# Nanobody mutations at the interface with an HxlR-family regulator

The target was a bacterial transcriptional regulator of the HxlR family.

Target sequence: MATQQKSLCPINLALEVFGDRWSLLIVRDMMFAGKRHFREFLQSEEGISSNILTERLGKLVECGVLGKTDDPTHKQKAIYSLTPMGIDLLPVVTQIGIWGRKHTAATKASGAPAAALEKGGPPLQKKMRASLRKAHLGRADTA

Starting nanobody, numbered sequentially: EVQLVESGGGVVQPGGSLRLSCVASRIDFEVLIMAWYRQTPGNQRDWLATILPDGSTVYADSVKGRFTVSRDNAKNTVYLQMNSLRPEDTALYYCRDFRGDYWGQGTLVTVSS

Backbone model:
């Protein structure tokens, strides 16, 4: 009978986490633009609304992609960090960028980071992963 | 947001060289993708180069071979070394993080005989 849940295919399960319009753009901005605060994410060129951003950040925290450190005296000053699960999205965001550069209307300027990531390959991705770990997990790395 | 201060502009003769600096005030500079742009009056800003955290670079064709971007993560600084300068390189030069929304004052480079 059709009482079966949705597909357990890993691609489908991953898309349930980040297959919307905004989740990977938030992750991109954290990885490559250093954004950590709600107001910074609102400034993206893609123009995410505050209502959608609130919902997407909440979802990403709940599913374990992001961590959040609240400031009880300043709601807008909560700090978002990538978790190890979130940092593992680096190859995913990279491959989306490489694909987009090759197959869409991306310009040379907008595609330059993807081109550099493609040229640098696994050694560059390893360095960027280490840098992200320092920036987002930093105190977890210390003695 | 990232706060960026460009410096090093000036007047130089054709064929000369100039080195621009951009100091960023972000504590997480080491993970930022940075870029250089320039603008002439009445025109859009032109992308020149992008540099990744590890120093990997991509250049616009118009400056490849003449301009070199580098970074010093310990000093939160990106550099633009400009060689073989031409009058057409006269412009206001800006640095920027990859998706930042703000442009600073820039630094003026004038190439004239």
């Amino acid at each position: 009978m059709a009482t079966q849940q949705k597909s357990l295919c890993p691609i489908n399960l991953a898309l349930e986490v980040f297959g919307d319009r905004w989740s990977l753009l938030i992750v991109r901005d954290m990885m490559f633009a250093g954004k950590r605060h709600f107001r910074e994410f609102l400034q993206s060129e893609e123009g995410i609304s505050s209502n959608i951003l609130t919902e997407r950040l909440g979802k990403l925290v709940e599913c374990g992609v992001l961590g959040k450190t609240d400031d009880p005296t300043h709601k807008q000053k909560a700090i978002y960090s990538l978790t190890p699960m979130g940092i593992d999205l680096l190859p995913v965001v990279t491959q989306i960028g490489i694909w987009g550069r090759k197959h869409t209307a991306a310009t040379k300027a907008s595609g330059a980071p993807a081109a550099a990531l493609e040229k640098g390959g696994p050694p560059l991705q390893k360095k960027m992963r280490a840098s992200l770990r320092k920036a987002h997990l930093g105190r977890a790395d210390t003695a | 947001e990232v706060q960026l201060v460009e410096s090093g502009g000036g007047v130089v003769q054709p064929g000369g060289s100039l080195r621009l600096s951009c100091v960023a005030s972000r504590i997480d500079f080491e993970v930022l993708i940075m870029a250089w742009y320039r603008q002439t009056p009445g025109n859009q800003r032109d992308w020149l180069a992008t540099i990744l955290p590890d120093g990997s670079t991509v250049y616009a064709d118009s400056v490849k071979g003449r301009f070199t971007v580098s970074r010093d993560n310990a000093k939160n600084t990106v550099y633009l070394q400009m060689n073989s300068l031409r009058p057409e390189d006269t412009a206001l030069y800006y640095c920027r993080d990859f998706r930042g929304d703000y442009w600073g004052q820039g630094t003026l480079v004038t190439v004239s005989s």

Every structure and binding outcome described here was computed, not measured.

## CDR1, CDR2 and the base of CDR3

The predicted affinity of the V31L/I33L/L52V variant came out far behind that of its parent, the starting design. In the parent, V31 lay against target S131, and L52 against target A116 and L117. I33 packed on target F32 and P113 and shared a backbone hydrogen bond with that phenylalanine. All three mutations preserved hydrophobicity, yet the variant could not be placed reliably on the target, and no single mutation could be blamed.

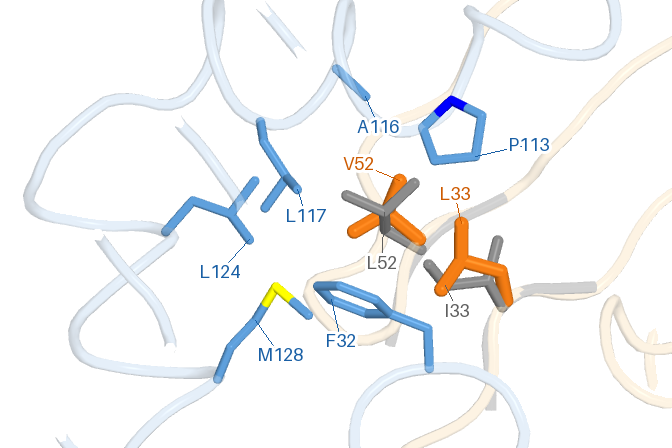
I33L and L52V laid onto the parent's pose near target F32, P113, A116 and L117, with old side chains gray, new ones orange and target residues blue. In every panel, a dashed line is a polar contact in that particular model; the discussion ignores those that don't recur across predictions.

The D97E variant showed essentially unchanged predicted binding and was not kept. Either acid at this CDR3 position only grazed target A33, so the extra methylene probably had little to act on.

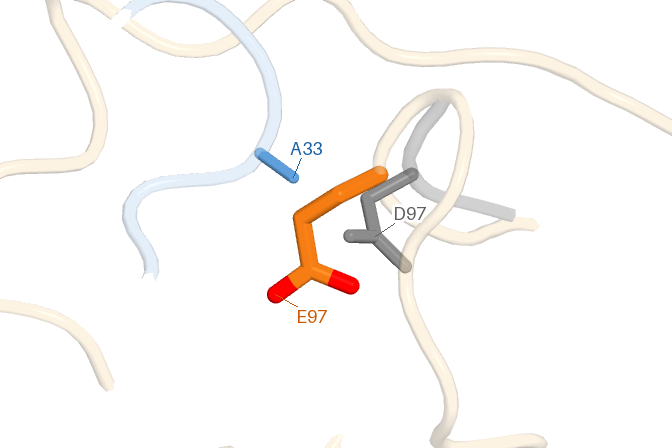
D97E beside target A33.

In the D54W variant, predicted recognition of the target was better, and it became the parent. In CDR2, D54 had rested against target L124. The tryptophan instead packed on target K127 and M128 and hydrogen-bonded to target S131, while binder P53 lost contact with M128. An indole offers both a broad nonpolar face and a hydrogen-bond donor, which plausibly suited this helical surface.

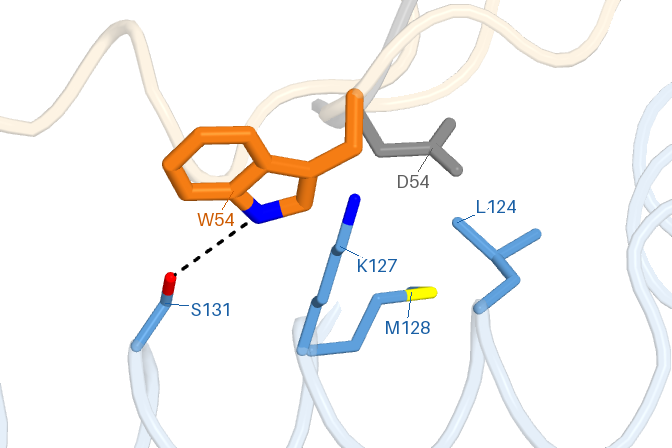
D54W with target L124, K127, M128 and S131.

The V58F variant was predicted to bind far worse than the parent. V58, also in CDR2, had packed against target A115 and A116, and the variant had no dependable binding mode. Alanines let a partner approach a helix closely, and a rigid ring may not have fitted there.

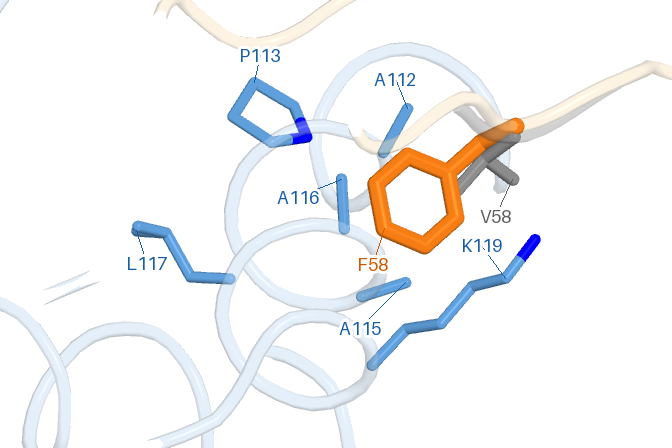
V58F laid onto the parent's pose near target A112, A115 and A116.

## The periphery and the loop contacts

The computed affinity of the R26F/D28S/Y102V variant came out about even with the parent's, and the parent was retained. In CDR1, R26 had hydrogen-bonded to the backbone of target G34 and formed a salt bridge with target E40, while D28 skimmed target R36. Neither replacement made a lasting contact, nor did either residue at CDR3 position 102. Binder R99 shifted from the like-charged target R28 toward target K35. The lost polar contacts were apparently dispensable, or were offset by this shift.

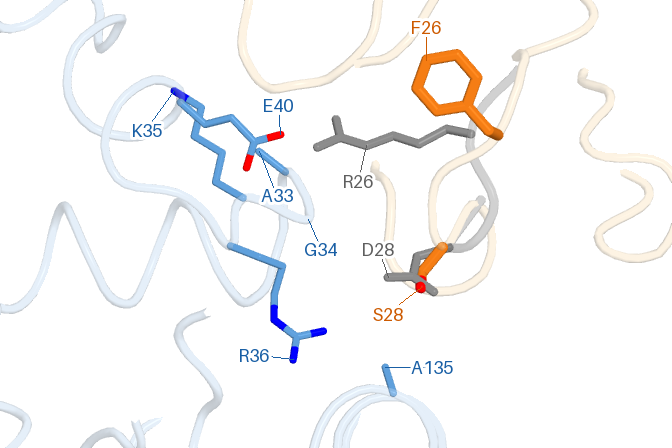
R26F and D28S near target G34, R36 and E40.

The S56F/T57D/R99D variant showed far poorer predicted binding and yielded no trustworthy complex. In CDR2, S56 had packed on target A116 and hydrogen-bonded to its backbone, while T57 lightly touched target K119. In CDR3, R99 had formed salt bridges with target E45 and E46. Phenylalanine lacks serine's hydroxyl, and an aspartate facing glutamates invites repulsion, but the effects were not separated.

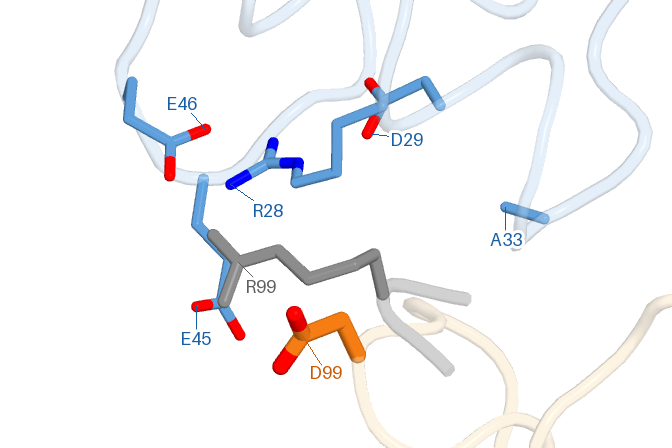
R99D laid onto the parent's pose near target R28, D29, E45 and E46.

In the V31L variant, modelled recognition was better, and the mutation was carried forward. Both side chains packed on target S131, so the contacts did not explain the gain, although leucine may have filled the space more fully. The result pointed to I33L or L52V as the likelier liability in the first variant, though the parent had since changed.

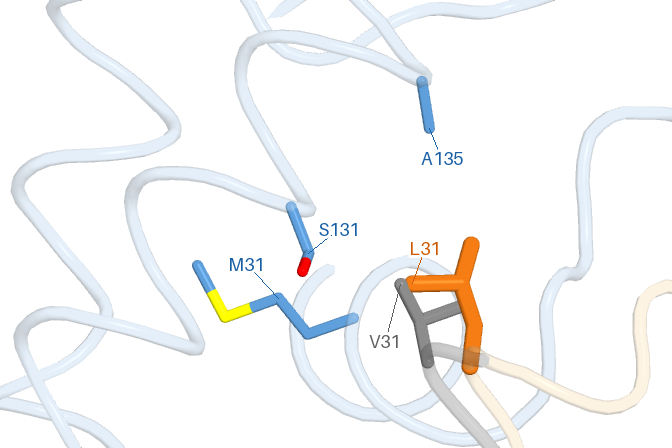
V31L with target M31, S131 and A135.

The D101Q variant was expected to bind worse than the parent. The mutation removed a CDR3 charge lying near the like-charged target E45, and the glutamine packed on target Q43 and hydrogen-bonded to its backbone. Binder R99 lost contact with target A33. These mostly favorable-looking changes did not account for the decline.

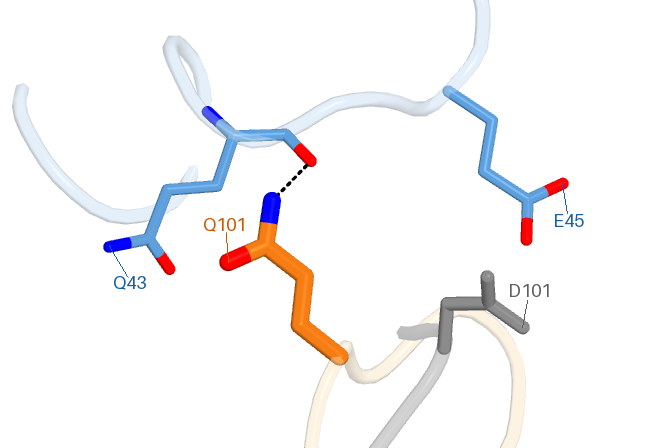
D101Q with target Q43 and E45.

## The surface around target F32 and A33

The predicted affinity of the L32P/I33Y variant fell far behind the parent's, with no convincing placement on the target. L32 had packed on target A33, and I33 on target F32 and P113. Proline could have distorted CDR1, and tyrosine could have crowded the site. Both variants that altered I33 fared badly, but neither altered it alone.

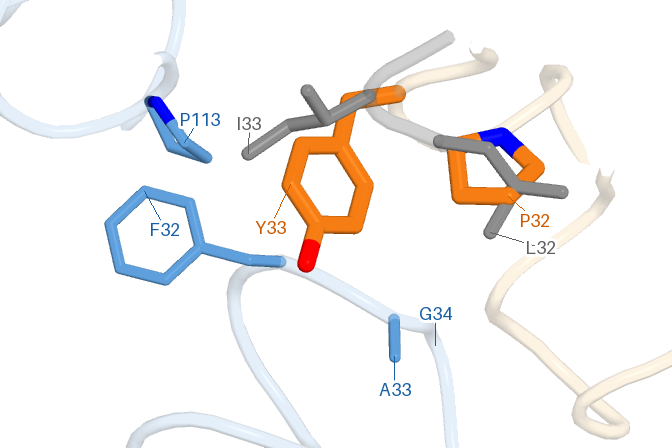
L32P and I33Y laid onto the parent's pose near target F32, A33 and P113.

The F98E variant showed roughly unchanged predicted binding and was not adopted. In CDR3, F98 had packed on target R28, F32, A33 and P113, whereas the glutamate only brushed target A109 and P113. Binder R99 gained contact with target F32, perhaps compensating. Despite its many neighbors, the ring appeared replaceable.

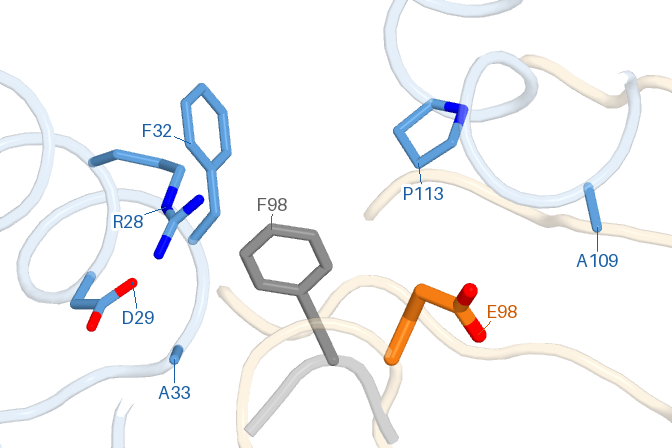
F98E with target R28, F32, A33, A109 and P113.

## The helix near target S131 and neighboring contacts

In the W54D variant, predicted recognition was poorer. The restored aspartate touched only target L124, giving up the packing on target K127, M128 and S131 and the hydrogen bond to S131. Binder S56 and T57 also lost their hydrogen bonds to target A116 and K119, respectively, although binder L31 gained contact with target A135. The tryptophan stayed, and may have helped seat the rest of CDR2.

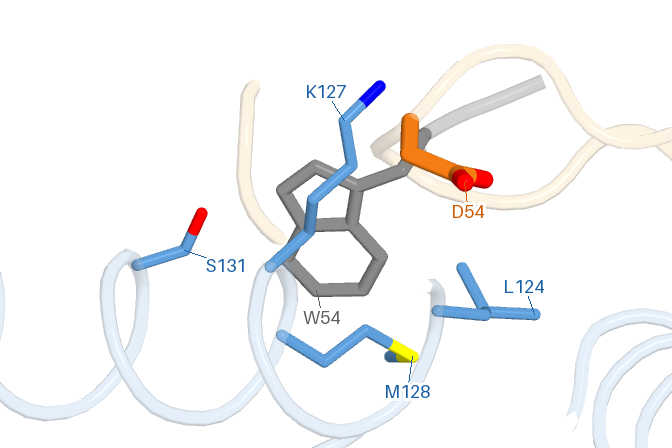
W54D with target L124, K127, M128 and S131.

The L31P variant was predicted to bind worse than the parent. Proline left target S131 and only grazed target F32. Binder W54 lost its hydrogen bond to S131, and binder T50 its contact with target P113. The short, constrained residue probably disturbed the fit beyond its own position.

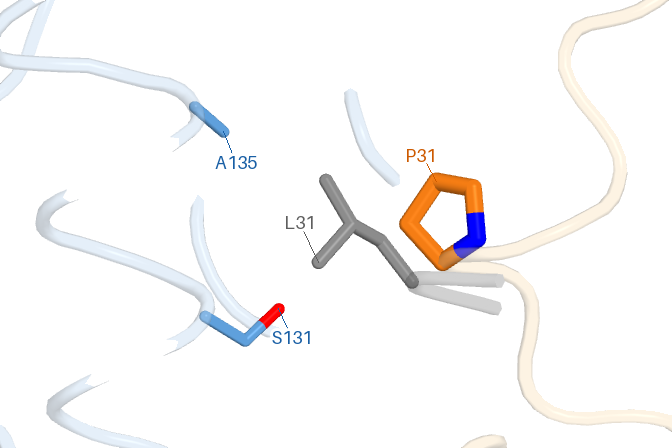
L31P near target S131 and A135.

The computed affinity of the R99L variant came out behind the parent's. In this parent R99 packed on target A33, and leucine touched both A33 and target R28. Elsewhere, binder R26, L52 and F98 gained contacts, while S56, V58 and F98 lost others. This reshuffling offered no clear explanation, though leucine may have been a poorer match for the nearby acidic residues.

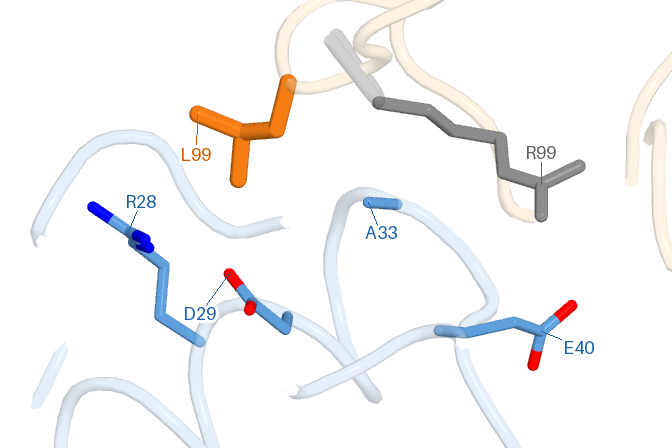
R99L with target R28, D29, A33 and E40.

The W54T/S56L variant showed far poorer predicted binding, and its position on the target was uncertain. It removed both the indole that covered target L124, K127, M128 and S131 and the serine that hydrogen-bonded to target A116. Losing two CDR2 anchors was a plausible cause, but their shares were unresolved.

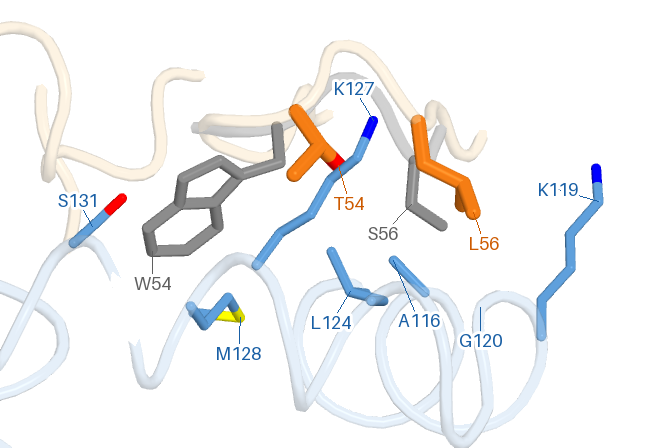
W54T and S56L laid onto the parent's pose near target A116, K127, M128 and S131.

## Side-chain shape across the three loops

In the L32V variant, predicted recognition was better, and it became the parent. Valine packed on target A33 as leucine had, while a salt bridge between binder R96 and target E45 disappeared. The contacts did not explain the gain, though a smaller, β-branched residue may have suited the loop.

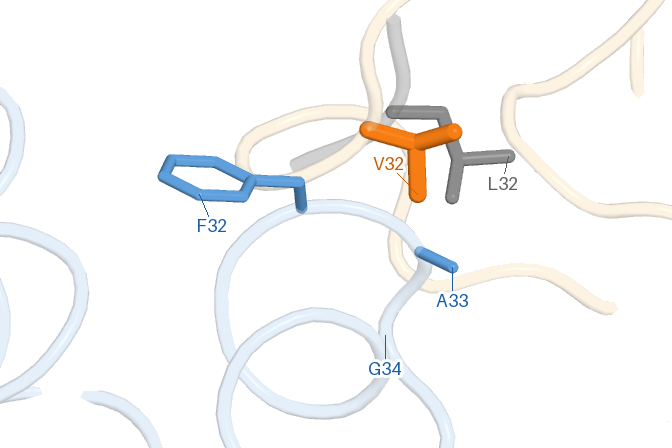
L32V with target F32, A33 and G34.

The F98Y/D101Q variant was predicted to bind better, and both mutations were kept. Y98 preserved the ring's packing on target R28, F32, A33 and P113. Q101 touched target Q43, as D101 did in this parent, and added a hydrogen bond to its backbone. Binder R99 gained packing on target E45. Because D101Q alone had been unfavorable earlier, the benefit could have come from the tyrosine, the pairing or the changed background.

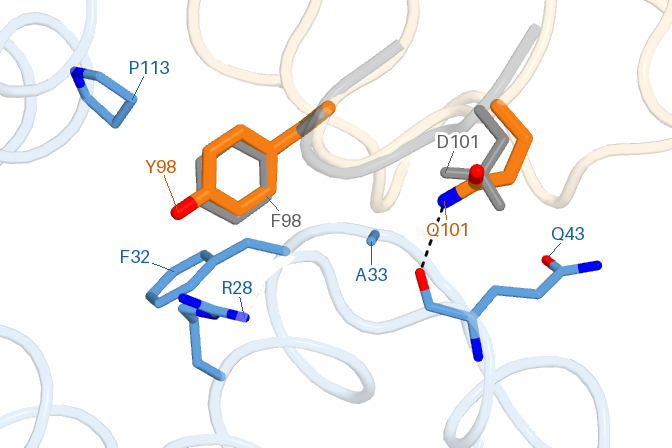
F98Y and D101Q with target R28, F32, A33, Q43 and P113.

The modelled affinity of the L31I/T57A/V58Q variant came out ahead of the parent's, and all three mutations were kept. I31 retained contact with target S131 and L132 and exchanged target A135 for G34. Binder E30 gained a hydrogen bond and packing with target S131 and a salt bridge with target K134. A57 lost the backbone hydrogen bond to target K119, and binder R99 lost contacts with target A33 and K35. Q58 packed on target A112, A115 and A116 as valine had, its flexible chain perhaps fitting where a ring had not. No mutation could be credited individually.

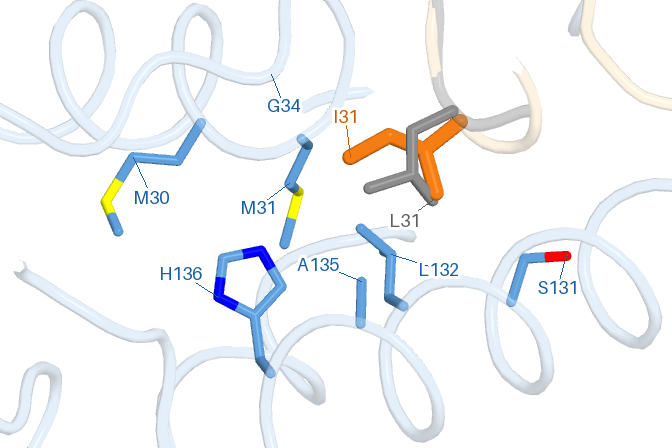
L31I with target G34, S131, L132 and A135.

## The interface as a whole

This last variant was the best overall, with a confidently modelled interface and far better predicted binding than the starting design.

Final sequence: EVQLVESGGGVVQPGGSLRLSCVASRIDFEIVIMAWYRQTPGNQRDWLATILPWGSAQYADSVKGRFTVSRDNAKNTVYLQMNSLRPEDTALYYCRDYRGQYWGQGTLVTVSS

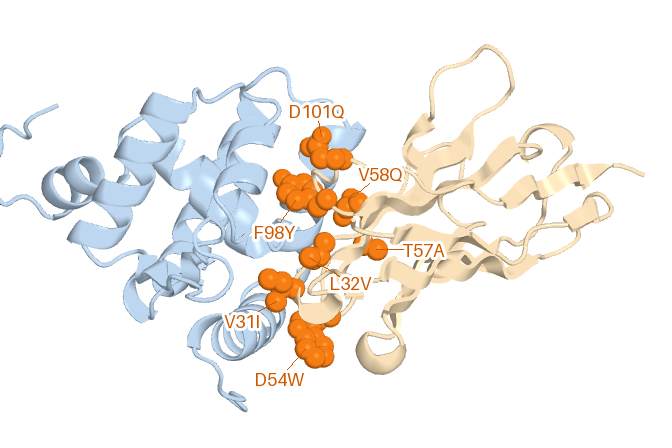
The final complex, with the target pale blue, the binder pale orange and side chains that differ from the start as orange spheres.

Against the target helix spanning K127 to K134, the predictions favored tryptophan at binder position 54 and leucine or isoleucine at 31, with E30 adding polar contacts. Around target F32, A33 and P113, they favored compact V32 and retention of I33. Y98 also packed there, although an aromatic residue did not appear essential.

Along the alanine-rich target helix, the preferred designs kept L52, a small hydrogen-bonding S56, and valine or glutamine at 58. Framework W47 and D61, never varied, met this helix around target K108. Arginine was preferred at binder position 99, facing target D29, E45 and E46.

The predictions argued against aspartate at binder position 54, proline at 31, phenylalanine at 58 and leucine at 99. Less directly, since the evidence came from combined mutations, they also argued against replacing I33, enlarging S56 or reversing the charge at 99.